User: How can a nanobody grip a mostly helical surface where hydrophobic side chains lie among charged ones? That is the problem at this site on the bacterial ribonuclease VapC.

Target: MIIADTNIFLAVLLEEPEREALIRLTSGEIVVAPEVLPYEMGNALSALVKKGRIVEDDAGRVLHYARQIPVQLKPVDIAVALSIAVSAGIYAYDAYFIQTALSFRCPLLTLDRRMRQVAQEVGVEVMEVVL

Starting nanobody: EVQLLESGGGEVQPGGSLRLSCAASGFTVSDYWMSWYRQAPGKQREWVSVITILGKTKYAESVKGRFTISRDNAKNTLYLQMSSLRAEDTAVYYCVREPIPDLGGTGGGPTYWGQGTLVTVKP

Here is the predicted structure of the unmutated complex.
Amino acid sequence: MIIADTNIFLAVLLEEPEREALIRLTSGEIVVAPEVLPYEMGNALSALVKKGRIVEDDAGRVLHYARQIPVQLKPVDIAVALSIAVSAGIYAYDAYFIQTALSFRCPLLTLDRRMRQVAQEVGVEVMEVVL
Amino acid sequence: EVQLLESGGGEVQPGGSLRLSCAASGFTVSDYWMSWYRQAPGKQREWVSVITILGKTKYAESVKGRFTISRDNAKNTLYLQMSSLRAEDTAVYYCVREPIPDLGGTGGGPTYWGQGTLVTVKP
Repeated sequence: MIIADTNIFLAVLLEEPEREALIRLTSGEIVVAPEVLPYEMGNALSALVKKGRIVEDDAGRVLHYARQIPVQLKPVDIAVALSIAVSAGIYAYDAYFIQTALSFRCPLLTLDRRMRQVAQEVGVEVMEVVL
Repeated sequence: EVQLLESGGGEVQPGGSLRLSCAASGFTVSDYWMSWYRQAPGKQREWVSVITILGKTKYAESVKGRFTISRDNAKNTLYLQMSSLRAEDTAVYYCVREPIPDLGGTGGGPTYWGQGTLVTVKP
């Protein structure tokens, strides 16, 4: 069981260079994320369209494909996550993933260096991505 | 119901060209990774090419520069343009809808295979 950050899903779905490594690292694992994941993906895709990095039709196809990835969405202890966010100076959305990893006592997979650092400081194992 | 129907196979001389088609129904071709595989007599099935949902293409080293995968979204059809054909390219060619990319290696859905179309390159 592993907790996957939103940027992991996007790297796979947008066919970024990390894609194959992430698929190998998650092979045979149950992938878990906080319930906020679908909303973060929507925000991220809309931002990419606004920045001209993808077109509207691509955003729709990516979202359709994302809904078919088997991920277990879990409730978040918002009070605990908020405490982590405030003490570490990170956004609450990042702390939701860290809190979920703490709650299930499983490793976090993220491409965000700041999330990696905070997760390690609170005792969450962070998976290493090797290209 | 997902169906994949290949056509365009036949006999051709070395150095010749063929265009394989795969008419898809029950899903939209551009929503999935779509591949061509081939199986030569007495050999294991081998991957030939893939086109991704974002339109990126990849090829087996043995066909790179000679084969081109493409799709026509309006016709919901996958293509394989084959040129500079060699005797080694003789095989049954299969249109394949790849399982959904799978974080966790599970739940990607089934792989769907067409019936195949025979390409014969005369010696």

Advisor: It has to cover the hydrophobic groups while leaving polar ones with partners or access to water. Every structure and outcome discussed here is computed rather than measured. Each candidate is built on, and compared with, the best design so far, called the template.

User: What do the nanobody mutations W33Y in CDR1 and L54H in CDR2 do?

Advisor: They are predicted to diminish binding. W33 lies against target E15, R19 and Y65, and L54 against target L14, E15 and D58. The candidate cannot be placed reliably, so its contacts are unknown.

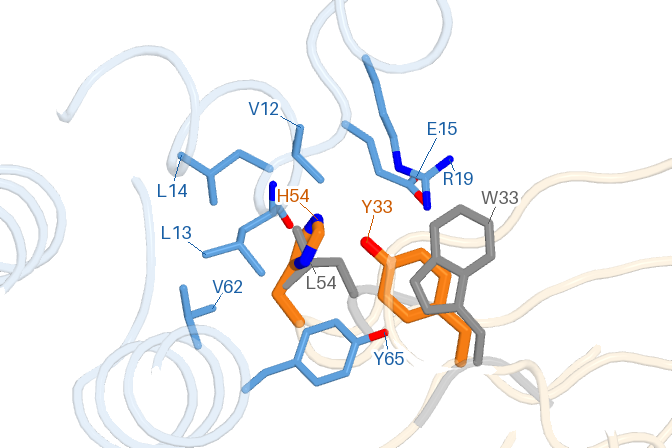
W33Y and L54H, with old side chains gray, new ones orange, and target residues including L14, E15 and Y65 blue. These views use one predicted model apiece and draw its polar contacts as dashes; some don't hold up in repeat predictions, and the text doesn't count them.

User: And S30Y in CDR1 with G104L in CDR3?

Advisor: This scores below the template. S30 only grazes target R61, but G104 hydrogen-bonds to the backbones of target T26, G28 and E29. Leucine may hinder that close approach, though no dependable pose confirms it.

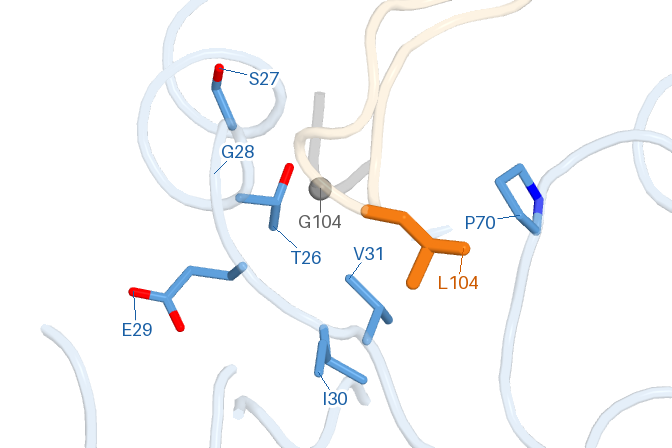
G104L beside target T26, G28 and E29.

User: What about I53Y in CDR2 with G107V in CDR3?

Advisor: The modelled interaction gets much stronger, and this becomes the template. Y53 keeps isoleucine's contact with target Y65, adds R61 and hydrogen-bonds to the L13 backbone. Where glycine merely brushed target P70, V107 rests on Y65, Q68 and I69. Binder D31 also trades contact with target H64 for a salt bridge to R61. Extra buried surface and polar pairing plausibly help, but neither mutation can take sole credit.

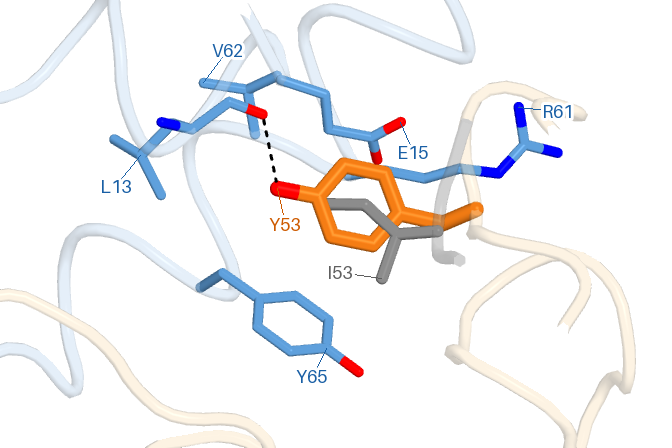
I53Y among target L13, R61 and Y65.

User: From there, Y53Q with P101F in CDR3?

Advisor: Predicted binding falls sharply, with no trustworthy pose. Glutamine lacks the ring that meets target R61 and Y65, while phenylalanine might disturb P101's backbone hydrogen bond to target R19.

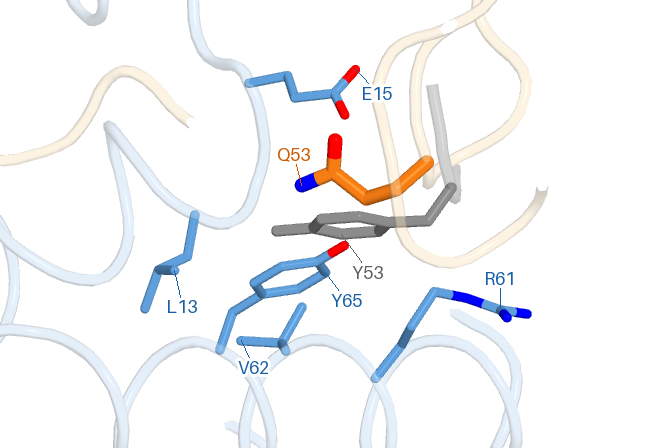
Y53Q near target L13, R61 and Y65.

User: How do K56R in CDR2 and G108T in CDR3 fare?

Advisor: They score far below the template. Arginine keeps lysine's hydrogen bond to the target E15 backbone and adds one to L14. However, T108 loses glycine's backbone bond to target Q68, and binder V107 loses its packing, which may be the greater cost.

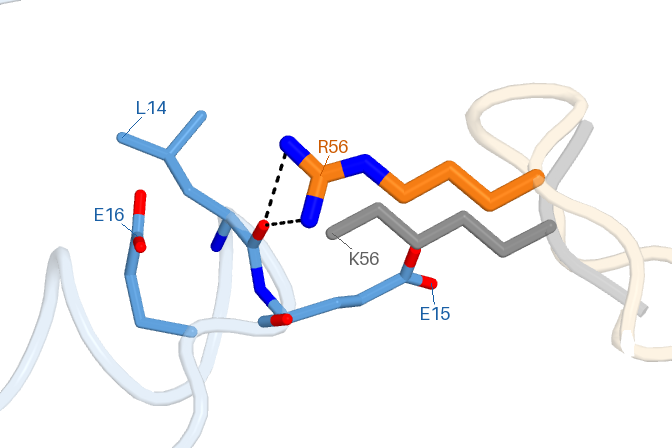
K56R beside target L14, E15 and E16.

User: L54R with P101D?

Advisor: These are expected to reduce affinity greatly. Charges replace nonpolar side chains that touched target L14 and I23, respectively. Burying charge is costly, although the pose is too uncertain to establish that cause.

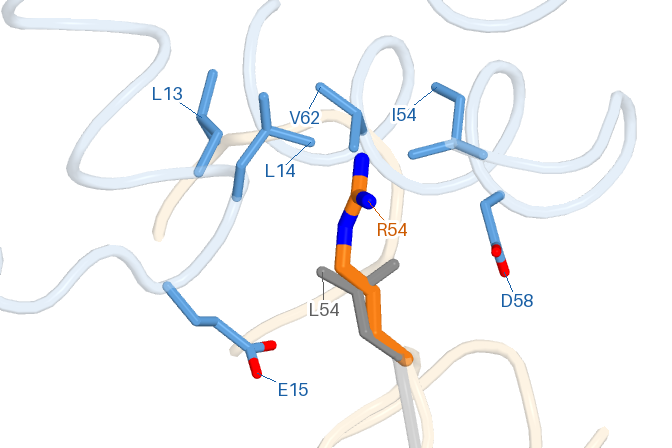
L54R, laid onto the template's pose, near target L14, E15 and D58.

User: What if W33Y accompanies P101I?

Advisor: The modelled interaction gets weaker. Y33 hydrogen-bonds to target E15 and R19 in place of tryptophan's packing. I101 keeps the backbone bond to target R19 but leaves I23, and binder D31 loses its salt bridge. The new bonds apparently do not repay these losses.

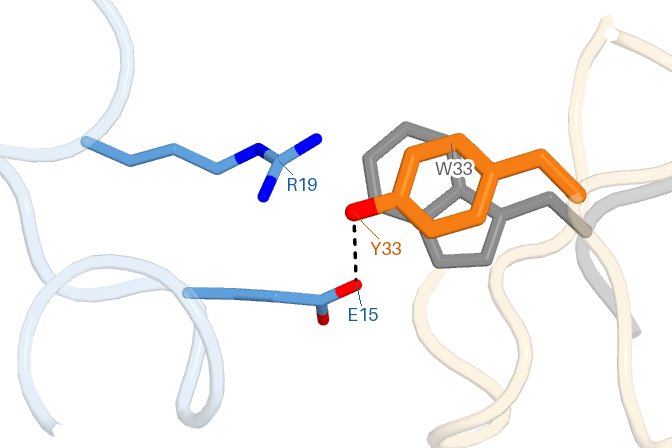
W33Y with target E15 and R19.

User: And S30R with D102A in CDR3?

Advisor: This pair is predicted to boost binding, and both mutations carry forward. Serine's hydrogen bonds to target R61 give way to arginine packing and a salt bridge with D58, despite R61's nearby positive charge. A102 touches target I69 as aspartate did, perhaps more comfortably without a charge beside that hydrophobic residue.

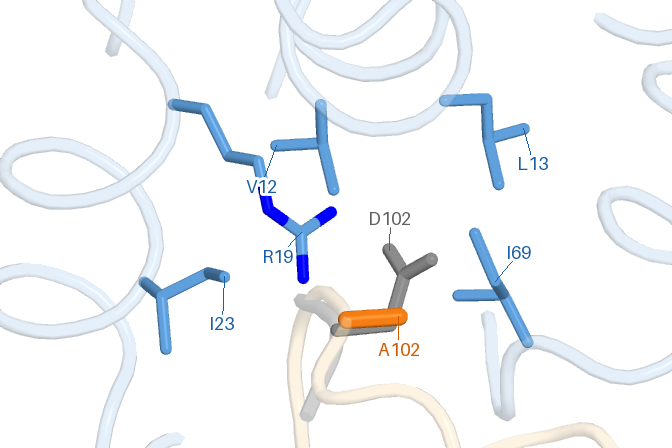
D102A near target I23 and I69.

User: What happens with R30Q and V107Q?

Advisor: Expected affinity drops steeply. Q30 still touches target R61 but cannot form the D58 salt bridge. Q107 finds no stable partner, suggesting that a longer, polar side chain poorly replaces valine against target Y65, Q68 and I69.

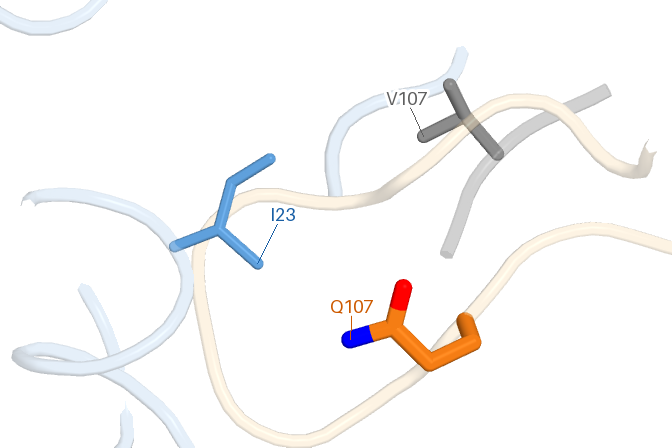
V107Q and target I23, with the old binder laid onto the new pose.

User: G104L with G108Y?

Advisor: The candidate scores far below the template. L104 turns glancing contacts into packing against target T26, V31, I69 and P70. Y108 swaps glycine's bond to target Q68 for one to Y65 and lies against both. Yet binder V107 loses its packing, so the added bulk may displace something more valuable.

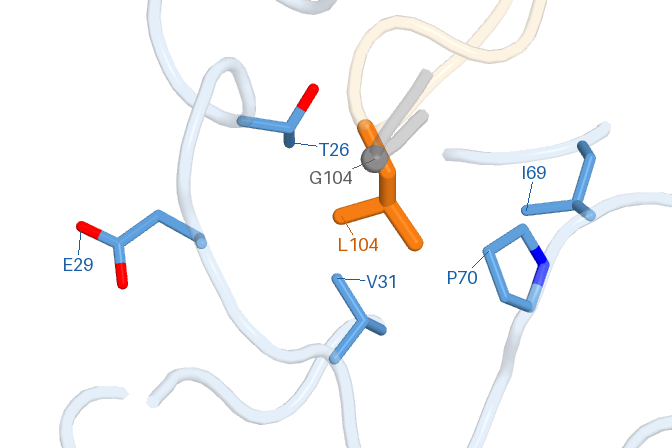
G104L among target T26, V31, I69 and P70.

User: How about Y32L in CDR1 with I100R in CDR3?

Advisor: They are predicted to diminish binding. Position 32 stays marginal. R100 gives up isoleucine's contact with target Y65 for a salt bridge to E15, close to positively charged R19. Binder W33 loses its packing against both charged residues, so repulsion and rearrangement may outweigh the bridge.

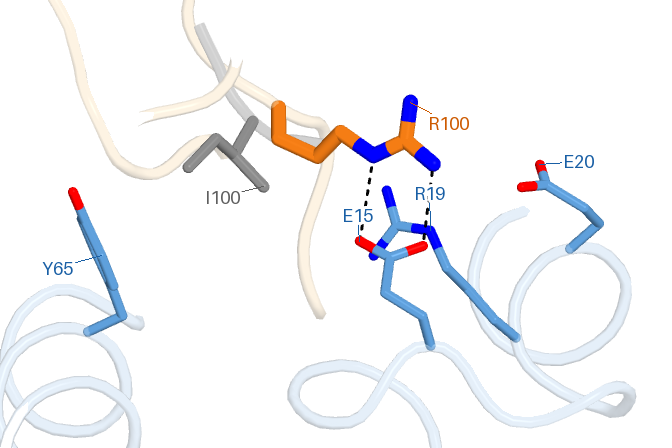
I100R near target E15, R19 and Y65.

User: L54V with A102P?

Advisor: The modelled interaction gets much weaker, and no reliable pose emerges. Valine may fall short of leucine's target partners L14, E15 and D58, while proline could distort CDR3 near target I69.

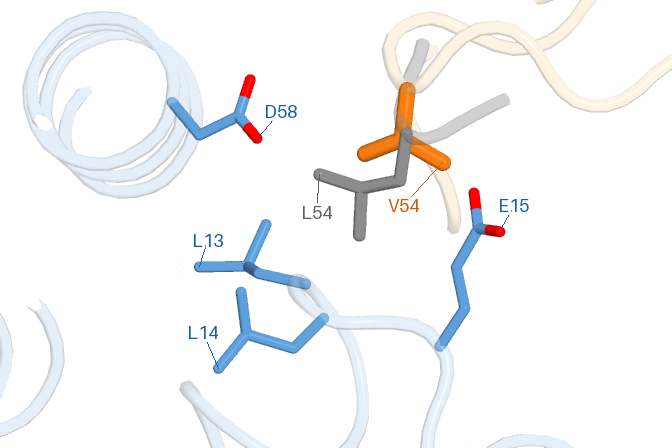
L54V beside target L14, E15 and D58.

User: What does K56R do alongside G108L?

Advisor: Together they are expected to reduce affinity. R56 adds a salt bridge to target E15 and a bond to L14. L108 replaces glycine's hydrogen bond with packing against target Y65 and Q68. Binder V107 again loses its contacts, as though the neighbours compete for one patch.

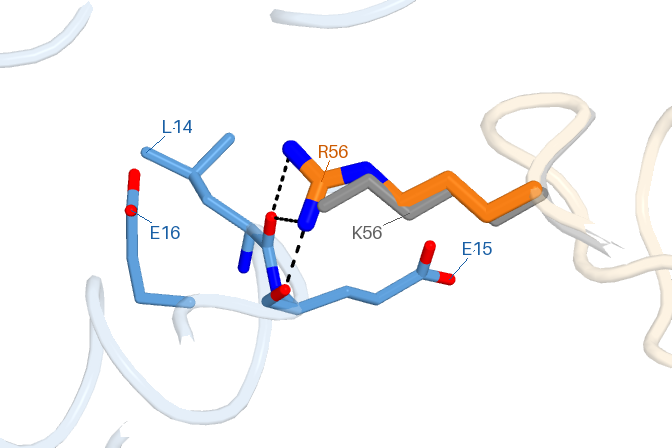
K56R near target L14, E15 and E16.

User: Y32S with L54P?

Advisor: That scores below the template. S32 loses only a faint contact with target Y65. P54 retains target E15 but releases L14 and D58, and binder R30 no longer rests on target R61. The reduced packing is a likely cause.

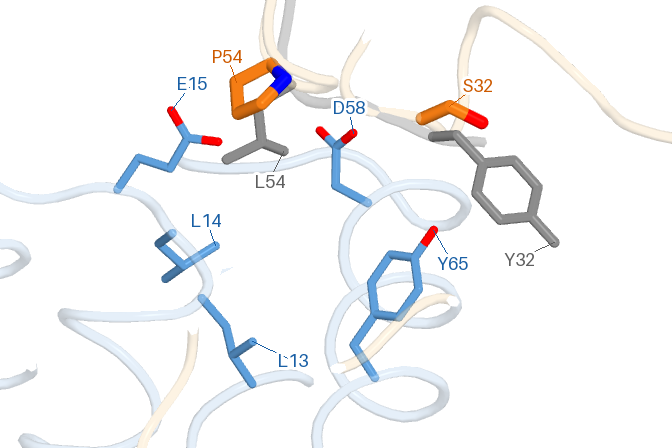
L54P and Y32S with target L14, E15, D58 and Y65.

User: And I100F with V107Q?

Advisor: Binding is predicted to diminish greatly. F100 keeps target Y65 and adds L13, but Q107 again loses valine's contacts. The backbone bonds from binder P101 to target R19 and binder G108 to target Q68 also disappear, probably adding to the cost.

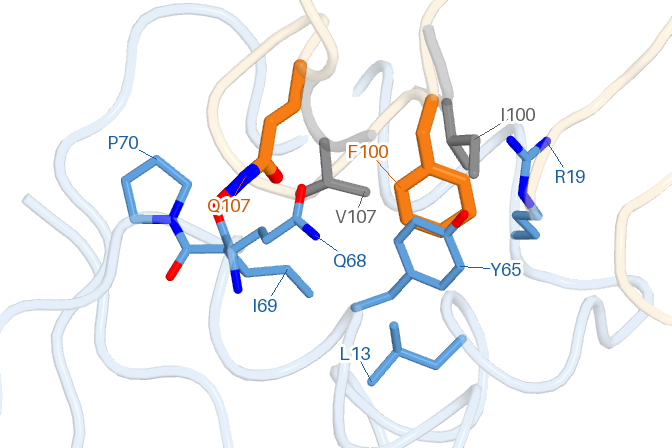
V107Q and I100F near target L13, Y65, Q68 and I69.

User: What about R30S with W33Y?

Advisor: Predicted binding is about unchanged, so the template stays. S30 exchanges the salt bridge to target D58 for hydrogen bonds to R61. Y33 loses tryptophan's packing but keeps a hydrogen bond to target E15. Tyrosine therefore seems tolerable here, and its earlier companion mutations may have caused those declines.

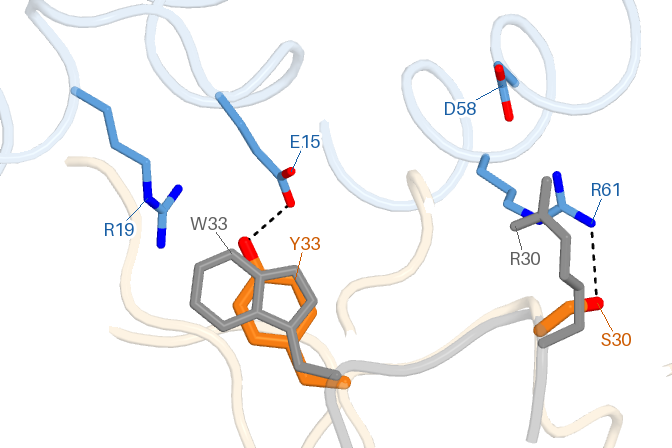
W33Y and R30S with target E15, R19, D58 and R61.

User: T52I with L54Y, both in CDR2?

Advisor: The modelled interaction gets far weaker. I52 lacks the hydroxyl that lets threonine hydrogen-bond to target E15. Y54 touches the target's L14, I54 and D58 but also leaves E15. Loosening the hold on that glutamate may explain the drop.

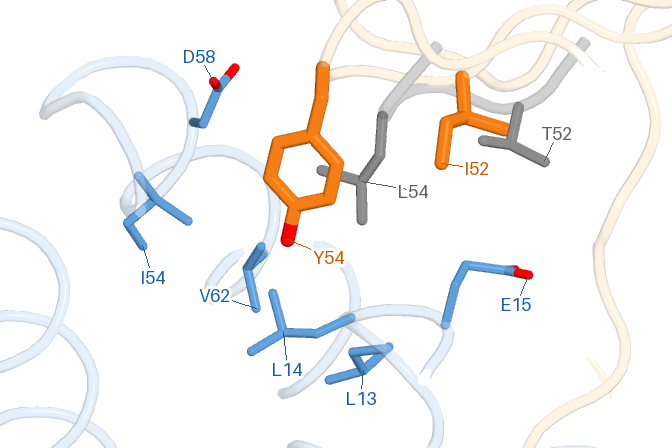
L54Y and T52I near target L14, E15, I54 and D58.

User: P101A with A102L?

Advisor: This scores about level with the template, which is kept. A101 preserves the backbone bond to target R19 and touches I23, while L102 reaches target Y65 as well as I69. These gains may be offset as binder V107 leaves target I69 and binder G108 loses its hydrogen bond.

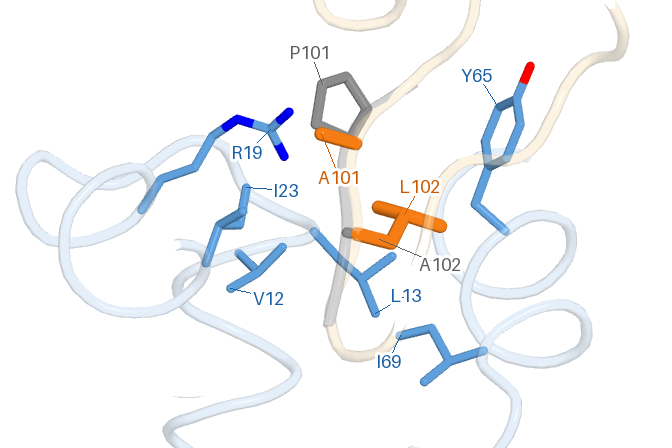
A102L and P101A among target R19, I23, Y65 and I69.

User: Which design ranks best overall?

Advisor: The one carrying S30R, I53Y, D102A and G107V. It scores far above the start, with moderate confidence in its predicted interface.

Final nanobody: EVQLLESGGGEVQPGGSLRLSCAASGFTVRDYWMSWYRQAPGKQREWVSVITYLGKTKYAESVKGRFTISRDNAKNTLYLQMSSLRAEDTAVYYCVREPIPALGGTVGGPTYWGQGTLVTVKP

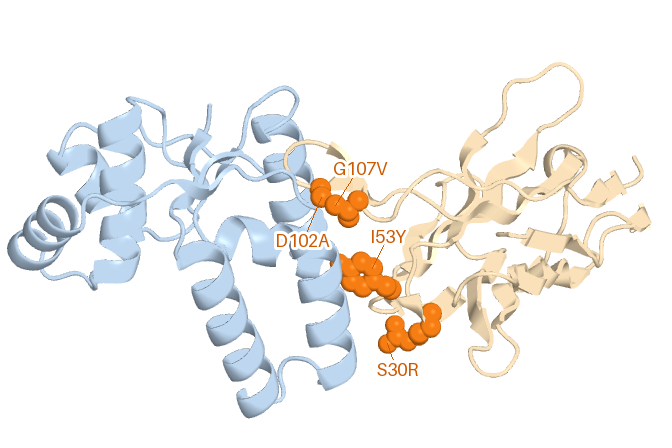
The final complex, with target pale blue, binder pale orange and side chains that differ from the start as orange spheres.

User: So what does this target want from a binder?

Advisor: Because mutations come in pairs, individual preferences are inferences. In CDR2, the predictions favor tyrosine at 53, with its ring against target R61 and Y65 and a hydrogen bond to L13. They also favor leucine at 54, with binder T52 and K56 hydrogen-bonding to target E15.

In CDR3, they favor compact, hydrophobic valine at 107 against target Y65, Q68 and I69, with glycine beside it at 108. Nonpolar residues suit 100 to 102, and binder L103, never varied, covers target I8, F9, V12 and L22. CDR1 appears more forgiving, accepting arginine or serine at 30 and tryptophan or tyrosine at 33, while binder D31 pairs with target R61.

The predictions disfavor candidates with glutamine at 53 or 107, charge at 100 or 101, leucine at 104, or any tested replacement at 54 or 108. Above all, they disfavor new contacts that come at the price of dislodging binder V107.